Fitting a minibinder to a bacterial deaminase-reductase domain

The site on this target poses a problem of mixed chemistry. Aromatic and aliphatic side chains lie among charged residues and long loops with exposed backbone, so a binder has to cover greasy surface without leaving polar groups stranded. The target is a bifunctional deaminase-reductase C-terminal domain-containing protein from Bacillota, and the binder is a helical protein of 67 residues. Every structure and effect here comes from computed predictions, with nothing measured.

Target sequence: MRNQRKIVLFIAQSLDGYIATKEDSLDWLFKVEGEGDNGYSEFLETIDTILLGKRTYDWIMKHEKGLFPYQNKGCYVFSRSTIGDKDHVTFVNEDIVHFTTSLKNEDGKNIWIVGGGDLLHTFLKEKLVDELILTVAPTIIGDGIPLFKAGHYQLDLSLKGARSFNQFIELHYTVKK

Starting binder: DDDDDDVEFFKKLEPAVAYAYLNMFRAYRNGLISKEEALAIFRSIGANDPEFMISILRKYEESQEQQ

A model of the two together, with the target as the first chain:
Amino acid sequence: MRNQRKIVLFIAQSLDGYIATKEDSLDWLFKVEGEGDNGYSEFLETIDTILLGKRTYDWIMKHEKGLFPYQNKGCYVFSRSTIGDKDHVTFVNEDIVHFTTSLKNEDGKNIWIVGGGDLLHTFLKEKLVDELILTVAPTIIGDGIPLFKAGHYQLDLSLKGARSFNQFIELHYTVKK
Amino acid sequence: DDDDDDVEFFKKLEPAVAYAYLNMFRAYRNGLISKEEALAIFRSIGANDPEFMISILRKYEESQEQQ
Repeated sequence: MRNQRKIVLFIAQSLDGYIATKEDSLDWLFKVEGEGDNGYSEFLETIDTILLGKRTYDWIMKHEKGLFPYQNKGCYVFSRSTIGDKDHVTFVNEDIVHFTTSLKNEDGKNIWIVGGGDLLHTFLKEKLVDELILTVAPTIIGDGIPLFKAGHYQLDLSLKGARSFNQFIELHYTVKK
Repeated sequence: DDDDDDVEFFKKLEPAVAYAYLNMFRAYRNGLISKEEALAIFRSIGANDPEFMISILRKYEESQEQQ
């Protein structure tokens, strides 16, 4: 049986589960000593596709210089109102579960669920995420933008691996089905 | 630099992505890799304008050196 493509969450967080302060600051993260790119380029070699929500895509594209940090990957943006394609981006006006299941059955590398937070919450709730790669900074910030929103879901995980990047610990989990 | 839209854009990237760019920029700034090597790395990890990314990162780092 051929393995399906996997939906992977790859992200950094504080020890207490936040991805940013309430002011959207990452200064607490930037002060931490890591190692190289903390495995980002290695991760990128495992994927060929990213998934974005419309709000996150619109935020990325609001800069006049077109600073798009995912240039080398296929890109799908979930949007109810936008149709058609732009260069390397395909807009998806379909049921998220159905589209994602179909995408996983195609040939290719893994798929990175980038966000935003509402899209990620939907993916977690619908059990679409297959693997989590979490880089944990040695910082407790006490409040902020949580990685995992409160909701009506529970996911059990199996540890696939753990490694350090200087002061960071990377946790690699698979999601139990 | 608190009032620059470009620095604010960088600070709001996905945390792991932002860190990757910053730490490789620091490697260049500290002489561990050349500018050409940094540009190639940024291009390989998806920056559509590596020169502009370097300029943003330099501006961010300079703002952190102020007191």

Does V17T, in the binder's second helix, make for tighter or looser binding than the starting design? Tighter, the prediction says. The valine rests against the target's Y40 and W112. Threonine gives up W112, but packs against Y40 and Y70 and hydrogen-bonds to both, while the binder's Y21 picks up a bond to the backbone of target P69. Threonine is close to valine in shape, so the likely advantage is a hydroxyl that suits the tyrosines at little cost in fit. This design becomes the current lead.

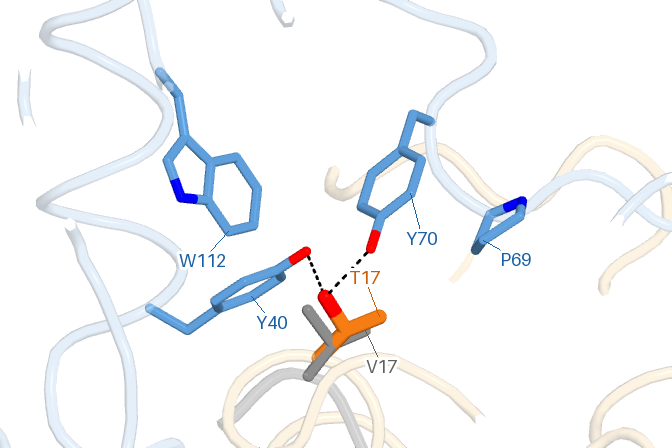
V17T beside target Y40, P69, Y70 and W112, with the old side chain in gray, the new one in orange and the target's residues in blue. Here and below, any dashes link polar atoms that lie close in one sampled model; the description keeps to bonds found in a majority of the models.

What is the consequence of K12R, in the first helix? Predicted binding is enhanced. Lysine and arginine both lie against the target's W59, so the contacts do not explain the gain. Arginine's flat, charged tip often sits well on an aromatic ring, which is one possible reason. R12 joins T17 in the current lead.

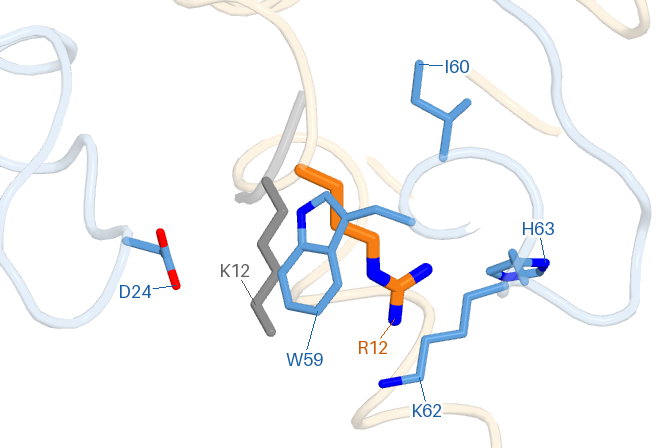
K12R with target D24, W59, I60, K62 and H63.

Is F52K, in the fourth helix, harmful or helpful? Harmful, apparently, in the model. The phenylalanine packs against the target's H63, K65 and L67, whereas the lysine only grazes K65 and L67. In this design, a flexible charged chain seems to cover the patch less well than a ring does. The current lead keeps F52.

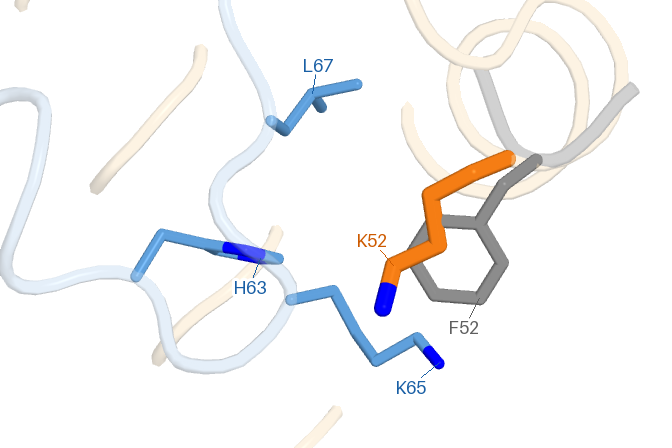
F52K with target H63, K65 and L67.

Does binding gain from G46H, in the loop after the third helix, together with F52Y and M53I in the fourth? No, it is predicted to lose heavily. The glycine makes a backbone-to-backbone hydrogen bond with target Q71, and histidine trades this for packing and backbone bonds at G66 and L67. Y52 holds on to target K65 and L67 but loses H63, and I53 scarcely reaches the L67 that methionine packs against. Farther off, the binder's T17 loses its bond to target Y70. A side chain at position 46 may disturb the fit between the loops, but the blame cannot be assigned to one change. None is kept.

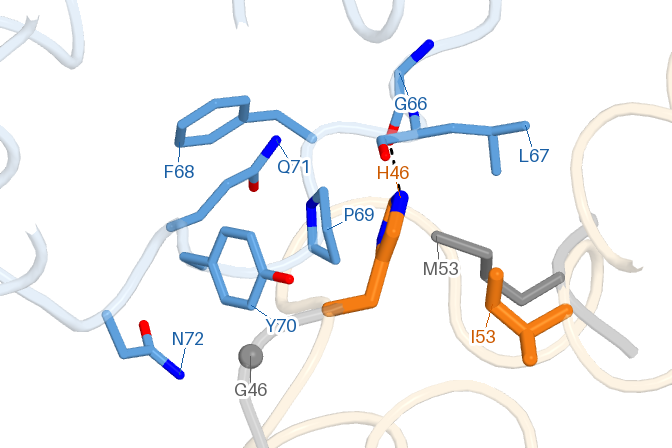
G46H and M53I beside the target stretch from G66 to N72.

Would I45Y, in the third helix, make a stronger or a weaker candidate? Stronger, going by the prediction. Isoleucine packs against the target's Y40 and L44. Tyrosine keeps both and extends to D37, packing against it and forming a hydrogen bond. The position seems to suit a side chain with a greasy body and a polar tip long enough to reach the aspartate. Y45 goes into the current lead.

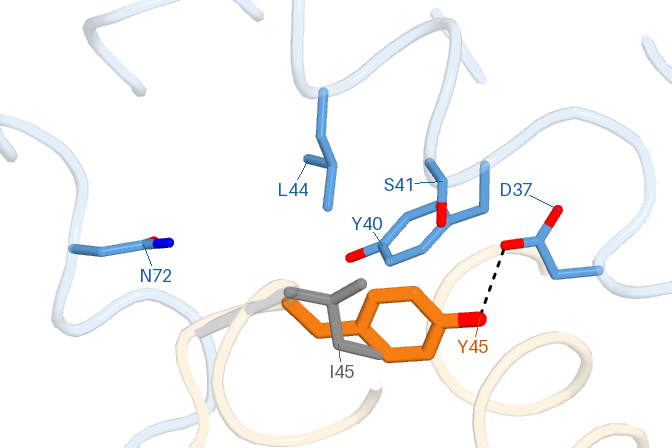
I45Y with target D37, Y40, S41, L44 and N72.

What happens when the binder carries R12K, Y45I and, near the start of the second helix, A16G? Predicted binding deteriorates sharply. In the current lead, R12 packs against target W59 and K62 and bonds to the W59 backbone, while lysine simply packs against D24 and W59. Isoleucine at 45 gives up target D37. Glycine at 16 loses alanine's packing against target F10 and I11, and only brushes A12 and Y40. Two of these changes undo earlier gains, so the cost of the glycine itself is unknown, though glycine generally makes helices less stable. The current lead stands.

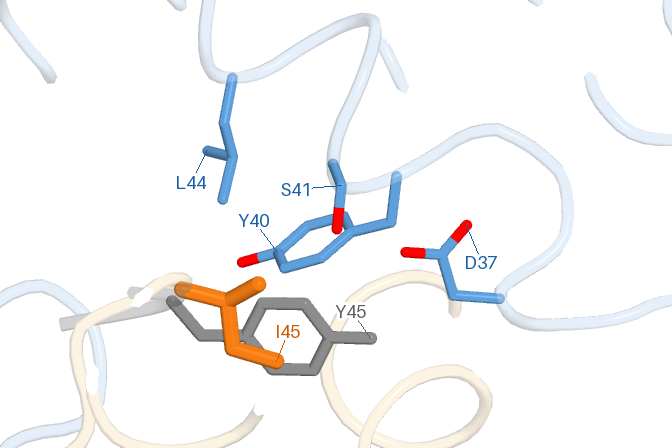
Y45I with target D37, Y40, S41 and L44.

Do D5E and K11Q in the first helix, with E14Q in the following loop, tighten or loosen binding? They are predicted to tighten it. D5 hardly meets target H63, but the longer glutamate packs against it and bonds to the backbone of E64, despite sitting near that residue's like charge. K11 only skims target D24, whereas Q11 packs against S25 and hydrogen-bonds to D27 and the L26 backbone.

At position 14, glutamate lies against the target's W112 and V114. Glutamine packs against I11 and V114 and bonds to the backbone of target F10. A neutral amide can both donate and accept hydrogen bonds, and it is easier to bury than a charge, which may help here. The gain belongs to the three changes as a group, and all enter the current lead.

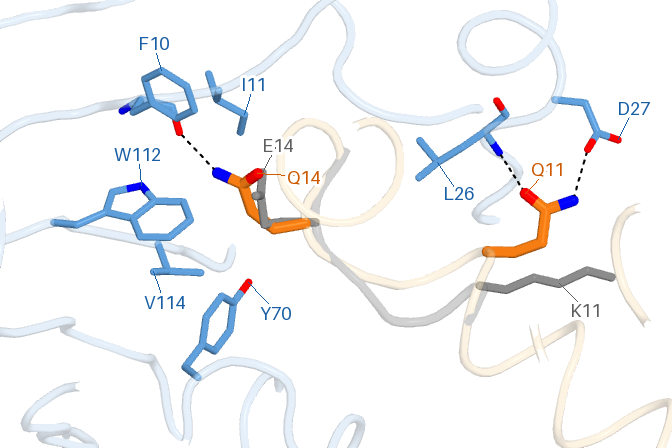
E14Q and K11Q with target F10, I11, L26, D27, Y70, W112 and V114.

What does A16S do at the start of the second helix? It leaves predicted binding unaltered. Serine keeps alanine's packing against target F10 and I11 and adds a hydrogen bond to the backbone of A12. That bond may only repay the cost of taking a hydroxyl out of water. The current lead keeps alanine.

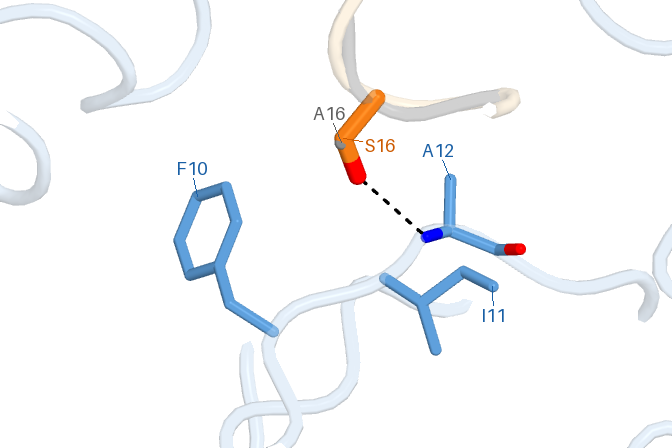
A16S with target F10, I11 and A12.

Is N48S, in the loop before the fourth helix, helpful or harmful? Neither, as modelled. Asparagine bonds to the backbone of target G66 and F68 and packs against L67, F68 and Q71. The shorter serine lets go of G66 and L67 but keeps the bonds to F68 and the packing on F68 and Q71, which suggests that these are enough to hold the loop. N48 stays.

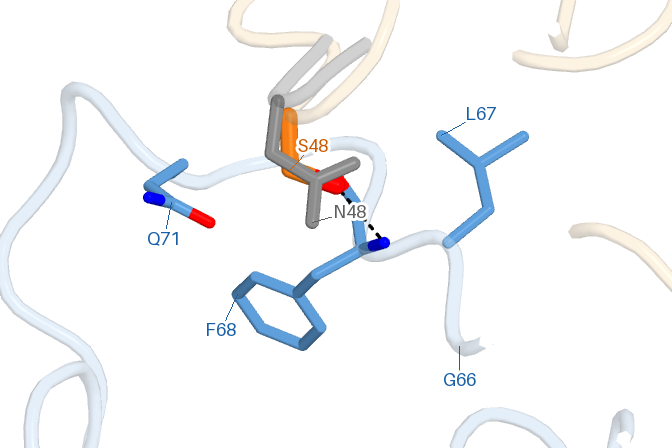
N48S with target G66, L67, F68 and Q71.

Should S44G, in the third helix, count as a gain in binding? No, its computed effect is neutral. Both residues hydrogen-bond to target N72 through their backbone, so removing the side chain leaves the contact intact. The change is not carried forward.

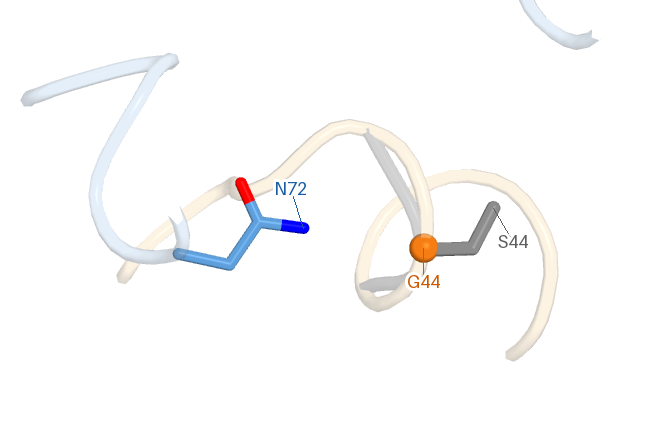
S44G with target N72.

Would S63R, late in the fourth helix, give a stronger or a weaker candidate? It seems equivalent in the prediction. Neither serine nor arginine makes lasting contact with the target, so the added charge has no evident partner. The current lead is unchanged.

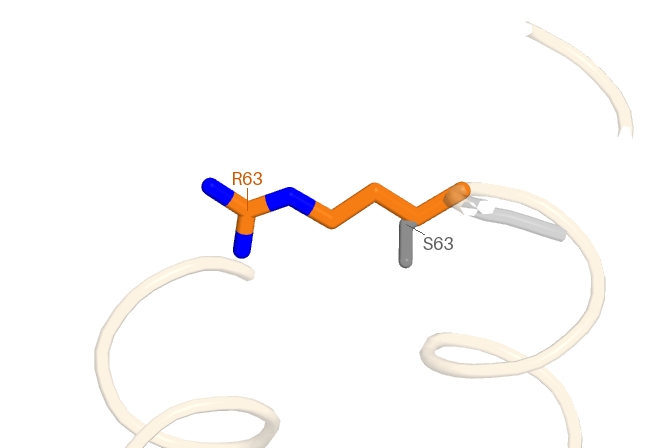
S63R, with no target residue close enough to be drawn.

What happens with D2A in the first helix, plus A18F and A20S in the second? Binding is predicted to decline. Alanine at 2 removes a negative charge near target E64 and just grazes K65, with which the binder's D3 and D6 now form salt bridges. Serine at 20 keeps alanine's contact with target Y40 and adds packing and a backbone bond at D37. Phenylalanine at 18 packs against target F30, as alanine does.

The losses appear elsewhere: the binder's F10 comes off target F30, and its Q11 loses the bonds to L26 and D27. The bulky new ring may be crowding that region, although this design cannot separate its effect from the others. All three changes are dropped.

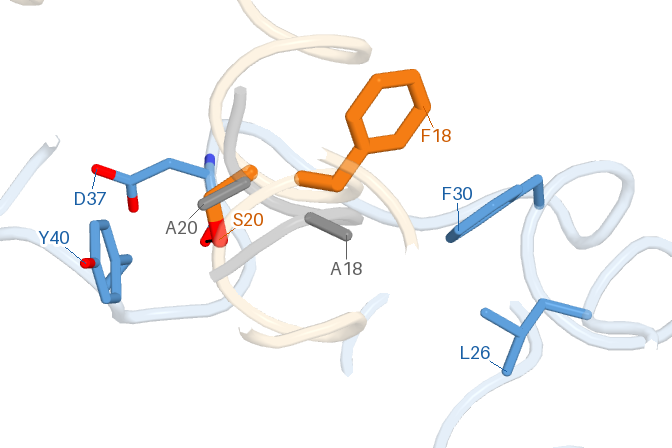
A20S and A18F with target L26, F30, D37 and Y40.

Does R43E, in the third helix, bind more tightly or more loosely than the current lead? It is expected to bind about as well. Either residue makes only glancing contact with target N72, which probably explains why reversing the charge matters so little. Several contacts shift around the first helix, including the loss of a salt bridge between the current lead's R12 and target D24, with no net effect. R43 remains.

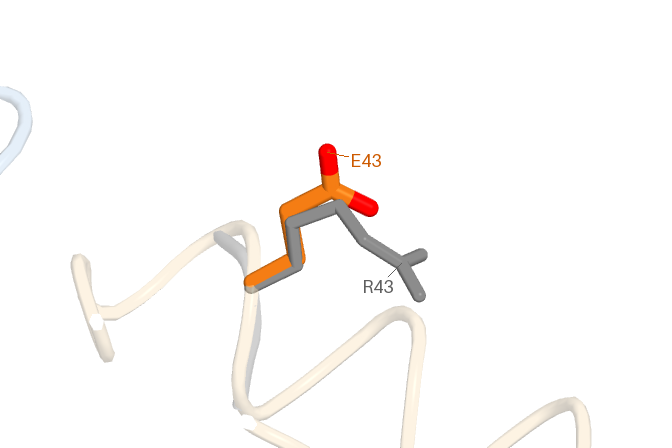
R43E, with no target residue near enough to be shown.

What follows from Y19W, in the second helix? Modelled binding is unaltered. The tyrosine packs among target L29, F30, G34, N38 and F168, bonding to the backbone of V32 and G34. Tryptophan keeps that packing and the V32 bond, adds contact with D37 and loses the G34 bond. Either large polar aromatic appears to fill this space, and the current lead keeps tyrosine.

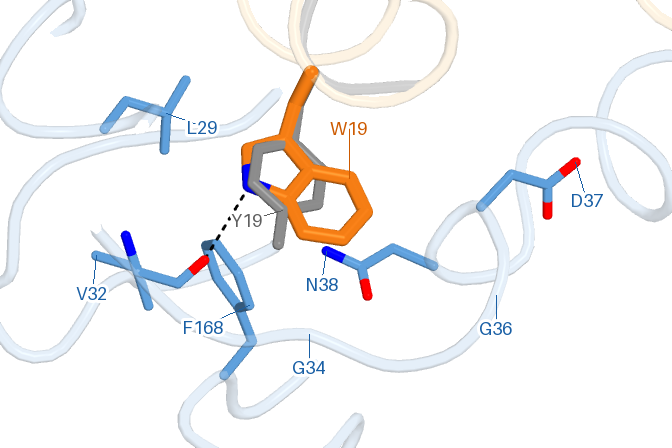
Y19W with target L29, V32, G34, G36, D37, N38 and F168.

Is A16S, combined with F52K and L57A in the fourth helix, harmful or helpful? Neither, the prediction suggests. S16 again bonds to the backbone of target A12, keeping alanine's contact with F10 but not I11. Position 57 has no steady target contact as leucine or alanine. K52 loses the ring's contact with target H63, but this time packs against K65 and L67, and the binder's D6 gains a salt bridge to K65. Since F52K alone is unfavorable in an earlier design, its cost seems to depend on the surrounding sequence. These changes are not kept.

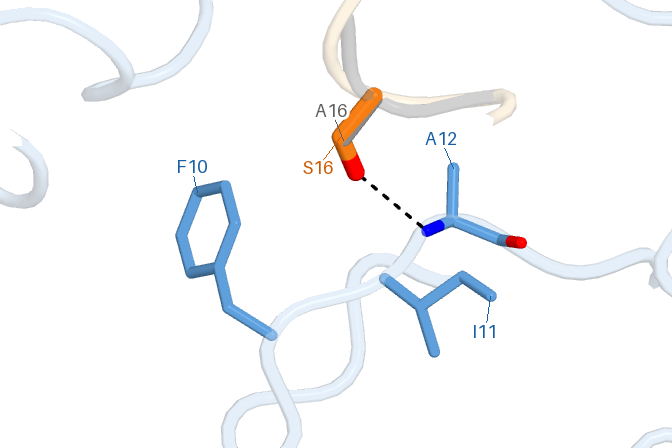
A16S with target F10, I11 and A12.

Does I56V, in the fourth helix, gain binding? No, it is predicted to be neutral. Isoleucine only brushes target H63 and L67, and the smaller valine brushes L67 alone, so there is little packing to lose. I56 stays.

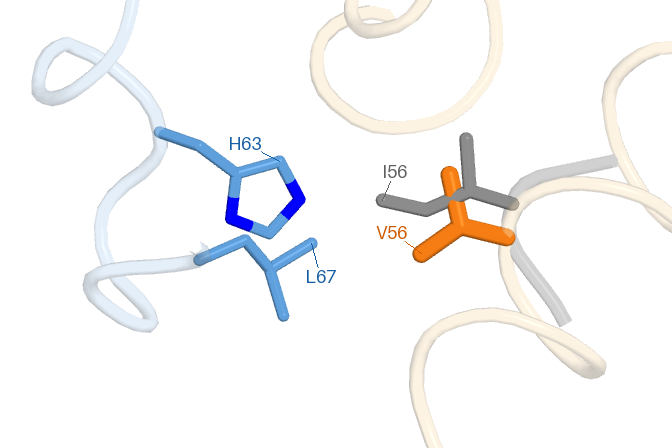
I56V with target H63 and L67.

The best design overall carries D5E, K11Q, K12R, E14Q, V17T and I45Y. It is predicted to bind far better than the starting design, and its interface is modelled with confidence.

Final binder: DDDDEDVEFFQRLQPATAYAYLNMFRAYRNGLISKEEALAIFRSYGANDPEFMISILRKYEESQEQQ

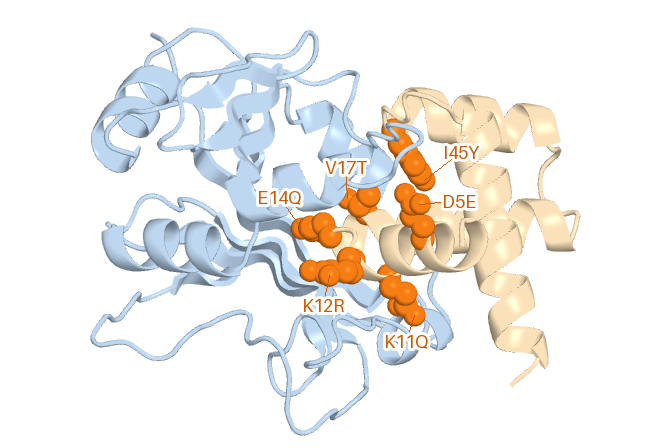
The whole final complex, with the target in pale blue, the binder in pale orange and the side chains that differ from the start as orange spheres.

What the predictions favor is hydrophobic packing with well-placed hydrogen bonds. The clearest preferences are threonine at binder position 17, against target Y40 and Y70; tyrosine at 45, reaching target D37; and arginine at 12, on target W59. Glutamate at 5 with glutamines at 11 and 14 is favored as a set. Position 19 takes tyrosine or tryptophan, 16 takes alanine or serine, and 48 takes asparagine or serine. Phenylalanine is the safest choice at 52, against target H63, K65 and L67. The binder's F10, A18, L22 and Y60 cover target F30 in the final model, though none is tested alone.

The predictions argue for caution with glycine at 16, bulk at 18 or 46, and isoleucine at 53, although each appears only in a losing combination. The changes tried at 43, 44, 56 and 63 offer no predicted gain. Nor is an extra hydrogen bond enough in itself: the single changes where one accompanies better predicted binding also preserve packing and reach a polar side chain on the target.